The target is a glutaredoxin family protein from Bacillaceae.

Target sequence: MNIVVYSHSNCIYCNHQKQWMEENNIEFQEKDIKNDQESYMEFLKIKAPGTPFTIIKTKKTEHQIIGFNKEQLTKLLLQPNRMEQ

Starting antibody Fv, numbered sequentially along each chain: VH: DVQLQESGPSLVKPSQTLSLTCSVTGDTSSVKKLSWIRKFPGNRLEYMGYVLFNGGTYYNPSLKSRISITRDTSKNQYYLDLNSVTTEDTATYYCANGTLDYWGQGTLVTVSA VL: DIVLTQSPATLSVTPGNSVSLSCRASQSVGNWLHWYQQKSHESPRLLIKFASTRLSGIPSRFSGSGSGTDFTLSINSVETEDFGMYFCQQRITNNPTFGGGTKLEIK

Predicted starting complex, target first:
């Protein structure tokens, strides 16, 4: 399972999501759209509507989560028999 | 519990590549992100970067052209390569988990002619 | 990069007394400020995460406070095993940075 979060440090909901993910032992790759030009260009190319923007890839599926959607993140990442598991 | 242990040479010559291994034992499945950190003489700590279990990486921009962090999941080993070293790369090198709450014991690497 | 400035550089204390260690950030880090202890010949040990959350197994004499740019680690009634280096660290950005450290030593 591959988890990428597009974020920046001035984004309050990004910081809340990252803390929630850390508290739940969810590791992820952060892509900082304010301090990393490559991450910003990726963010534009995928036409993400804002931050945080989370991409969850499994062997068979991809999920794109707009904003800090705790309910959807819990369902995908913390439920028994997660799709990637 | 998880244990991390650095290994590699203690002396490297300038212009060579510094190569270190982090071996993970115990609850190895709990390590999904592995970080490298170094401590210079004078107690300055520098975050170097990470590798995810799936192979994704992040590198400190100050090191971006010289650093490679990789892994071998079958051995539960993680690797640091730092190219073109100078005496300024003399430091104690640590591996740690992604939240930086489990650290190896550290290994001193001296870069000297 | 976010610069973390720790003060004082060295703090001499008699066991049983209380101390406060300061960490100031060059820009706001919210609550993404963590405290480490490093004793001689040991690796860093995480004490406090997210400014004030004590890790399991850390004695209650350790406490953290602050938010934004100004943070404090307090040690109530210092014990002999508490001597060593203390570092603050931020992870609000993708490039974590550490403070220069405060050495806590016996007076």
């Amino acid at each position: 399972m591959n988890i990428v979060v597009y974020s920046h440090s001035n984004c309050i909901y990004c910081n809340h999501q990252k803390q929630w993910m850390e508290e739940n032992n969810i590791e992820f790759q952060e892509k900082d759209i304010k301090n990393d030009q490559e991450s910003y260009m990726e963010f534009l190319k995928i036409k993400a509507p804002g931050t945080p923007f989370t991409i969850i890839k499994t062997k068979k599926t991809e999920h794109q989560i707009i904003g800090f959607n705790k309910e959807q993140l819990t369902k995908l990442l913390l439920q028994p028999n997660r799709m990637e598991q | 519990d998880v244990q991390l242990q650095e290994s590699g040479p203690s002396l490297v010559k300038p212009s060579q590549t510094l190569s270190l291994t982090c071996s993970v034992t115990g609850d190895t499945s709990s390590v999904k992100k592995l970080s490298w950190i170094r401590k210079f003489p004078g107690n300055r700590l520098e975050y170097m970067g990470y590798v995810l279990f799936n192979g994704g990486t992040y590198y400190n921009p100050s090191l971006k052209s010289r650093i490679s962090i990789t892994r071998d999941t079958s051995k539960n080993q993680y690797y640091l390569d730092l190219n073109s070293v100078t005496t300024e790369d003399t430091a104690t090198y640590y591996c740690a988990n992604g939240t930086l709450d489990y650290w190896g014991q550290g290994t001193l690497v001296t870069v000297s002619a | 990069d976010i610069v973390l400035t720790q003060s004082p550089a060295t703090l001499s204390v008699t066991p049983g007394n209380s101390v406060s260690l300061s960490c100031r950030a060059s820009q706001s880090v919210g609550n993404w400020l963590h405290w480490y202890q490093q004793k001689s010949h040991e690796s860093p040990r995480l004490l406090i995460k997210f400014a004030s959350t004590r890790l399991s197994g850390i004695p209650s004499r350790f406490s953290g406070s602050g938010s934004g740019t100004d943070f404090t680690l307090s040690i109530n009634s210092v014990e002999t095993e508490d001597f060593g280096m203390y570092f603050c660290q931020q992870r609000i950005t993708n490039n974590p940075t550490f403070g220069g450290g405060t050495k806590l030593e016996i007076k």

All structures and binding effects described here are predicted by computation, and none is measured in the laboratory.

The first round puts tryptophan in place of heavy Lys33, in CDR-H1, and the result is a far poorer predicted binder than the starting design. The lysine lies against target Glu27 and forms a salt bridge with it, whereas the variant cannot be placed reliably on the target. A bulky, neutral ring probably cannot stand in for that charge pairing.

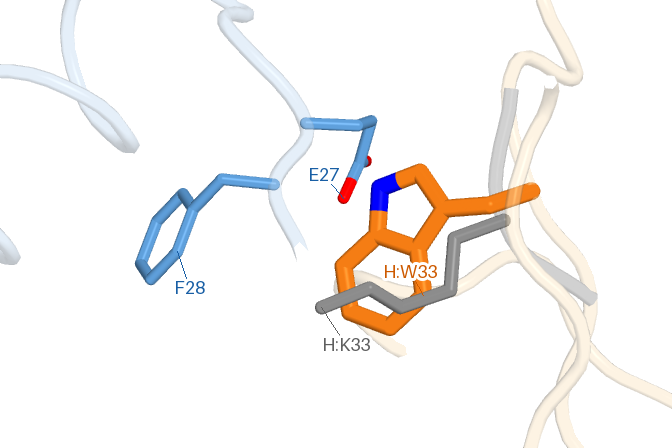
Tryptophan in place of heavy Lys33, laid onto the earlier design's pose near target Glu27 and Phe28, with the old side chain gray, the new one orange and target residues blue. These views use one predicted model apiece and draw its polar contacts as dashes; only those that persist from model to model count as bonds in the text.

Arginine in place of light Phe50, in CDR-L2, is expected to hurt severely. The phenylalanine rests on Gln19 and Glu22 of a target helix, and with arginine no dependable binding arrangement emerges. Although the glutamate might seem to invite a positive charge, the ring's flat surface appears to matter more.

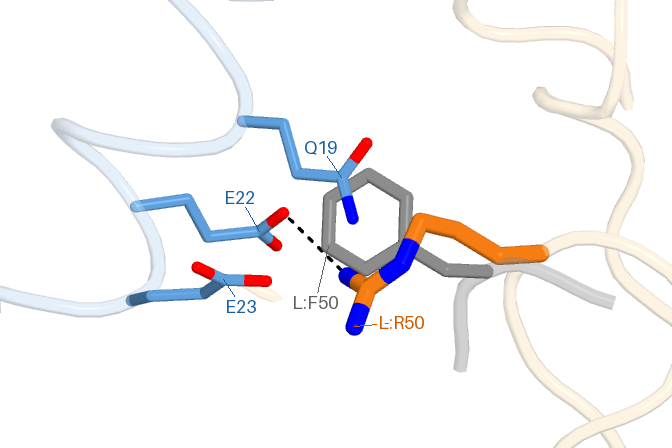
Arginine in place of light Phe50, with target Gln19, Glu22 and Glu23.

With glycine in place of heavy Asn54, in CDR-H2, predicted binding is essentially unchanged, and the starting design remains the running best. The asparagine hydrogen-bonds to target Asn2, which glycine only grazes, so that bond seems to contribute little.

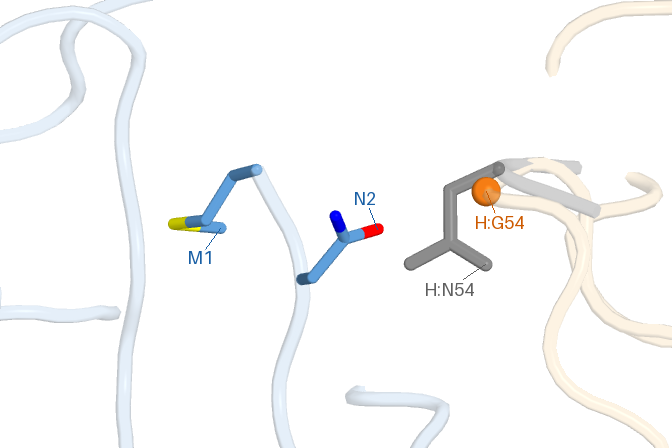
Glycine in place of heavy Asn54, with target Met1 and Asn2.

Round four, tyrosine in place of light Arg91 in CDR-L3, gives a much poorer predicted binder. The arginine forms a salt bridge with target Glu22, and the variant's position on the target is uncertain. As at heavy Lys33, an aromatic ring seems a poor replacement for a charge that meets a glutamate.

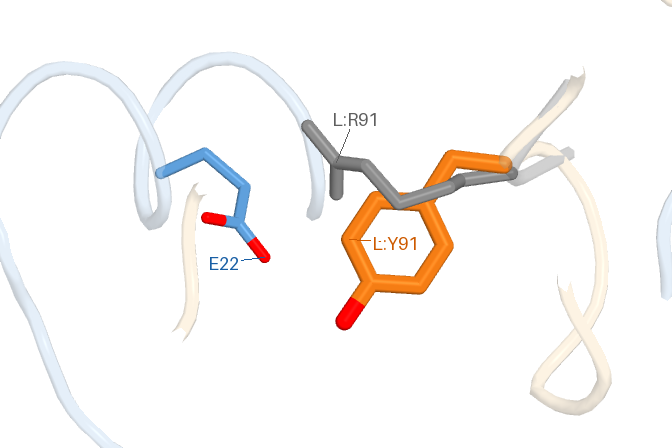
Tyrosine in place of light Arg91, with target Glu22.

Phenylalanine in place of heavy Tyr50, in CDR-H2, is expected to hurt. The tyrosine only brushes target Phe28, Gln29 and Glu30, and phenylalanine keeps no consistent contact. Nearby, heavy Leu52 gains packing and heavy Phe53 a backbone hydrogen bond, both with Glu27. However, heavy Lys33 loses its salt bridge, Leu52 leaves Phe28, and heavy Thr57 loses its backbone bond to Gln29. The missing hydroxyl may help to align this part of the interface.

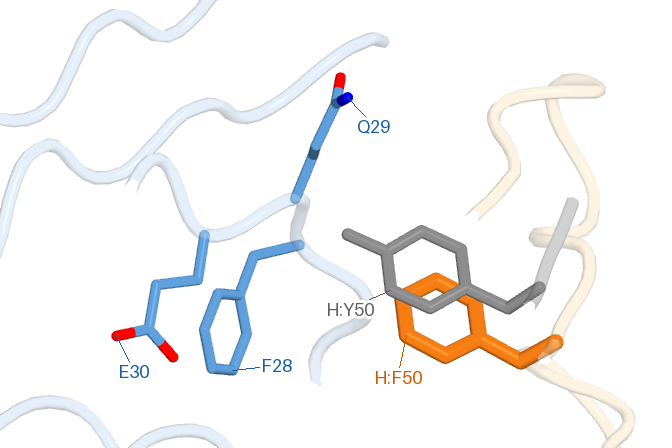
Phenylalanine in place of heavy Tyr50, with target Phe28, Gln29 and Glu30.

Tryptophan in place of heavy Asn54 makes a better predicted binder, which becomes the running best. It keeps a hydrogen bond to Asn2, on a target strand, and also lies against that residue. Since glycine here made little difference, the gain plausibly comes from the broad surface of the ring.

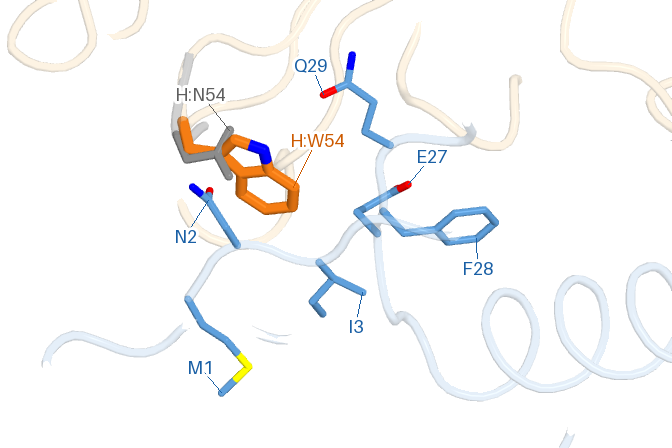
Tryptophan in place of heavy Asn54, with target Met1, Asn2, Ile3, Glu27, Phe28 and Gln29.

The seventh round adds tryptophan in place of heavy Thr57, also in CDR-H2. This mutation is expected to help and is carried forward. Old and new residues alike make a backbone hydrogen bond to target Gln29, so the contacts do not explain the gain. Heavy Trp54 even loses its bond to Asn2, another sign that this bond is dispensable.

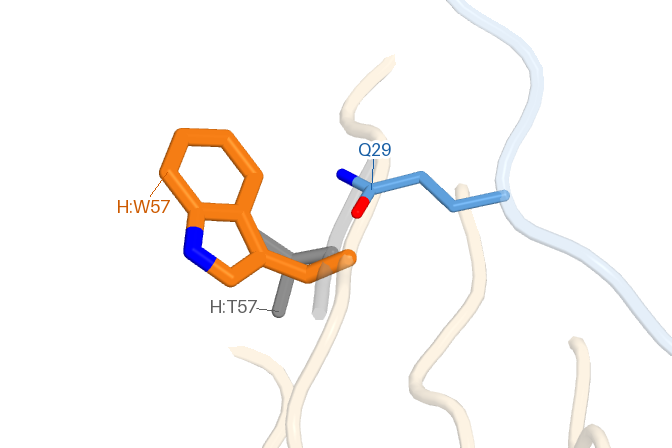
Tryptophan in place of heavy Thr57, with target Gln29.

Aspartate in place of heavy Gly56, between the new tryptophans, yields a poorer predicted binder than the running best. Glycine scarcely reaches target Gln29; aspartate settles against it, but heavy Trp54 loses the packing it has by now on Glu27. A side chain here may crowd the loop or restrict a backbone shape that glycine allows.

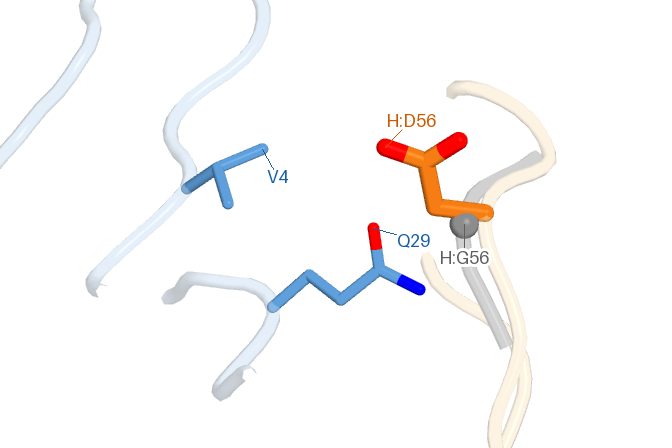
Aspartate in place of heavy Gly56, with target Val4 and Gln29.

In round nine, leucine in place of heavy Tyr50 is expected to hurt greatly. In the running best, the tyrosine hydrogen-bonds to the backbone of target Glu30. Leucine has no lasting contact with the target, and heavy Trp54 again comes away from Glu27. Together with the phenylalanine result, this suggests that both the hydroxyl and the ring that positions it are useful.

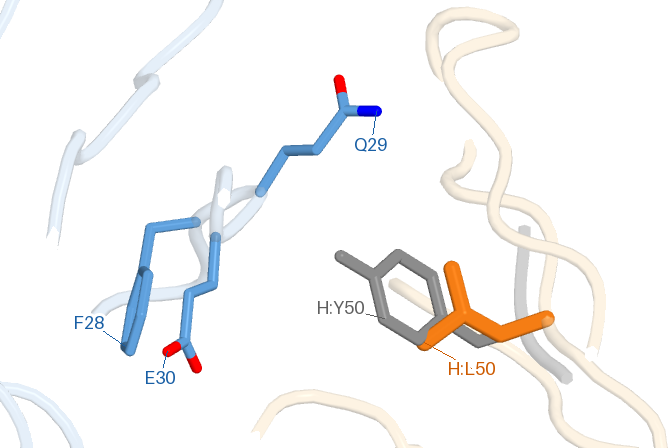
Leucine in place of heavy Tyr50, with target Phe28, Gln29 and Glu30.

A design with methionine in place of light Phe50 is a far poorer predicted binder. Methionine still lies on target Gln19 but gives up Glu22. Heavy Thr99 also leaves Glu22, light Asn31 loses its hydrogen bond to Gln19, and heavy Trp54 parts from Phe28. Hydrophobicity alone seems insufficient, perhaps because a rigid ring steadies the helix against both chains.

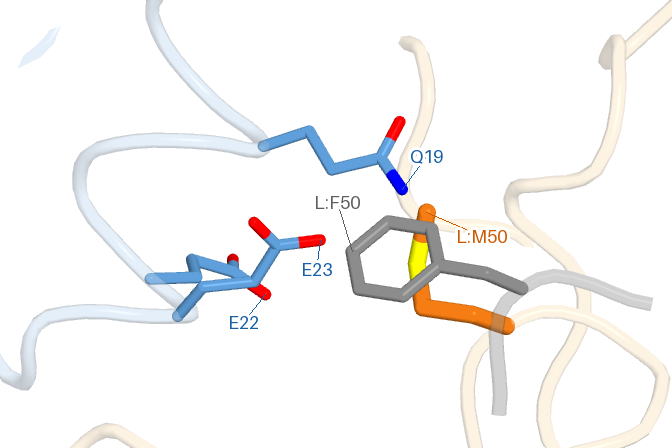
Methionine in place of light Phe50, with target Gln19, Glu22 and Glu23.

Arginine in place of heavy Phe53, in CDR-H2, is expected to help, and the variant takes over as the running best. Neither residue touches the target consistently, but the neighbors shift. Heavy Leu52 gains packing on Glu27, while heavy Trp54 moves from Glu27 and Phe28 onto Val4 and Gln29. The benefit may therefore be indirect, through a better seating of the loop on the target's strands.

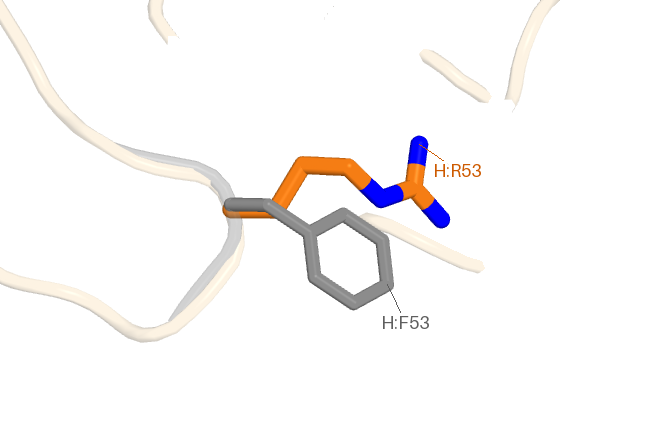
Arginine in place of heavy Phe53, with no target residue close enough to be drawn.

Round twelve places leucine in place of heavy Gly56 and produces a much poorer predicted binder. Where glycine just skims target Gln29, leucine presses on both Asn2 and Gln29. Heavy Trp54 picks up Met1 but loses Val4 and Gln29, and heavy Leu52 loses Glu27. As with aspartate, the new side chain appears to make its contacts at its neighbors' expense.

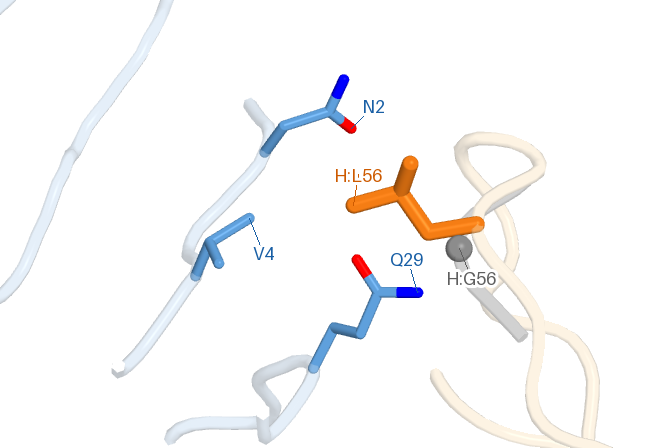
Leucine in place of heavy Gly56, with target Asn2, Val4 and Gln29.

Proline in place of heavy Thr99, in CDR-H3, is expected to make little difference and is not kept. Threonine rests against target Glu22, while proline only brushes Glu22 and Glu27, suggesting that this packing is not essential.

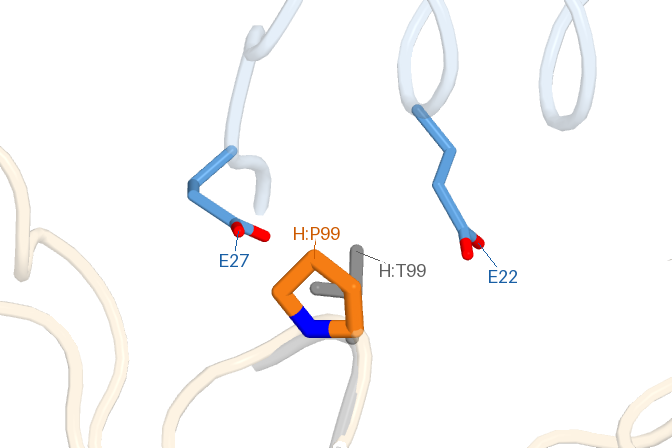
Proline in place of heavy Thr99, with target Glu22 and Glu27.

With alanine in place of heavy Thr99, the design is about as good a predicted binder as the running best, which stays unchanged. Alanine gives up target Glu22 altogether and only grazes Glu27. The position appears tolerant, at least of compact residues.

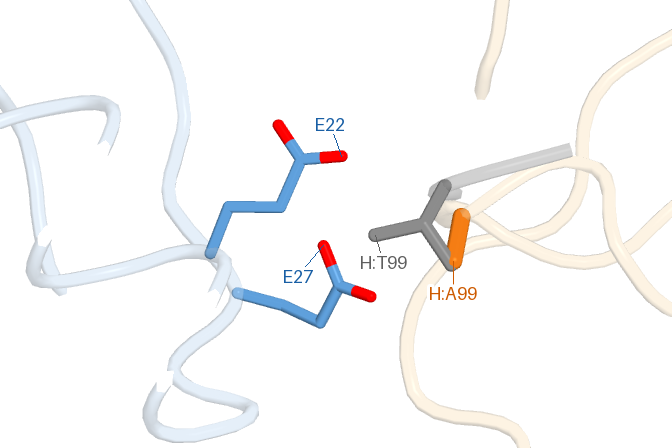
Alanine in place of heavy Thr99, with target Glu22 and Glu27.

Round fifteen restores threonine in place of heavy Trp57, a mutation expected to hurt. The backbone hydrogen bond to target Gln29 is present either way. Tryptophan's advantage thus persists alongside heavy Arg53, though the contacts still give no reason for it.

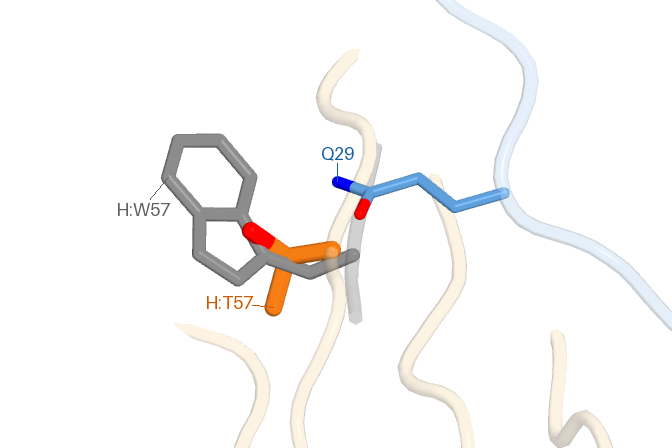
Threonine in place of heavy Trp57, with target Gln29.

Serine in place of light Phe50 leaves a far poorer predicted binder. The ring's packing on target Gln19 and Glu22 is removed, and no trustworthy placement of the antibody is found. Charged, flexible hydrophobic and small polar replacements have all fared badly here, which points to a need for the ring's shape.

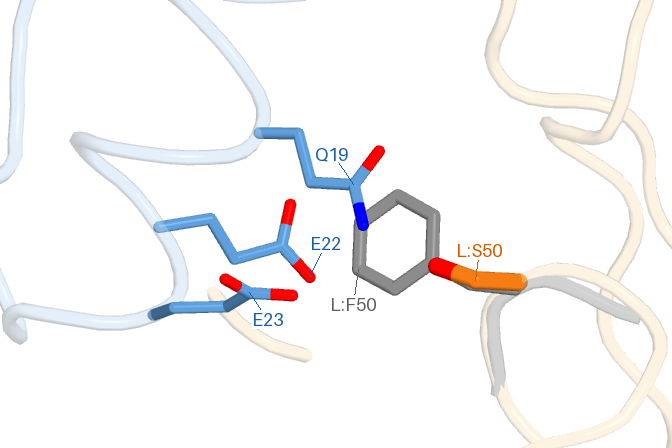
Serine in place of light Phe50, laid onto the earlier design's pose near target Gln19, Glu22 and Glu23.

Leucine in place of heavy Tyr50, now in the design carrying heavy Arg53, is again expected to hurt greatly. The hydrogen bond to the backbone of target Glu30 disappears, and leucine finds no stable contact. Heavy Lys33 trades its salt bridge with Glu27 for a backbone hydrogen bond, and heavy Lys64 gains a salt bridge with target Glu38, but these apparently do not compensate.

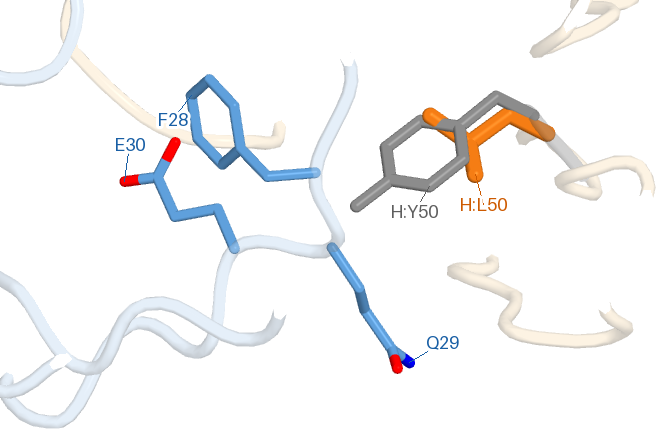
Leucine in place of heavy Tyr50, with target Phe28, Gln29 and Glu30.

The best design overall comes from round eleven and carries heavy Arg53, Trp54 and Trp57, all in CDR-H2. It is a far better predicted binder than the starting design, and its interface is modelled with confidence.

Final sequence: VH: DVQLQESGPSLVKPSQTLSLTCSVTGDTSSVKKLSWIRKFPGNRLEYMGYVLRWGGWYYNPSLKSRISITRDTSKNQYYLDLNSVTTEDTATYYCANGTLDYWGQGTLVTVSA VL: DIVLTQSPATLSVTPGNSVSLSCRASQSVGNWLHWYQQKSHESPRLLIKFASTRLSGIPSRFSGSGSGTDFTLSINSVETEDFGMYFCQQRITNNPTFGGGTKLEIK

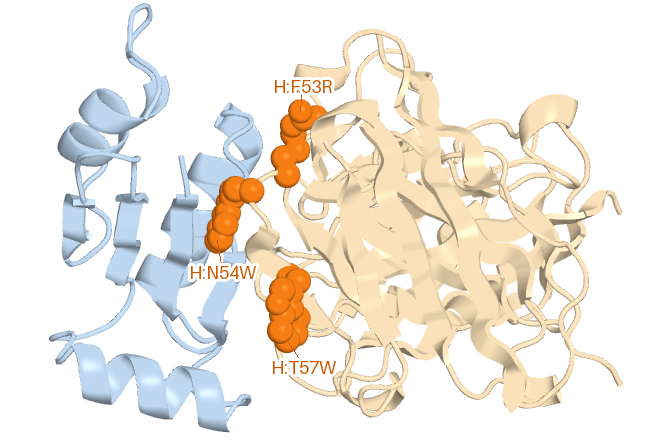
The whole final complex, with the target pale blue, the binder pale orange and the side chains that differ from the start as orange spheres.

The predictions favor a binder that holds the target's helix mainly with the light chain and the neighboring loop and strands mainly with the heavy chain. On the helix, they favor a positive side chain at light 91 to pair with Glu22, and phenylalanine at light 50 to cover Gln19 and Glu22. Light Asn31, Trp32 and Ile92 add contacts along this helix, and light Asn94 meets Glu30, although these positions are untested.

On the heavy chain, the predictions favor lysine at 33 for target Glu27, tyrosine at 50 to reach the Glu30 backbone, and tryptophan at 54 to spread over Asn2, Val4 and Gln29. Tryptophan at 57 and arginine at 53 are also preferred, for less clear reasons. Heavy Leu52, lying along Glu27 to Gln29, is untested, as is heavy Lys32, which rests on Glu27 but sits near the like charge of target Arg82. Heavy 99 tolerates proline or alanine. The changes to avoid are trading either salt bridge for an aromatic ring, replacing light Phe50 or heavy Tyr50, and adding a side chain at heavy Gly56, where extra contact with the target comes with poorer predicted binding.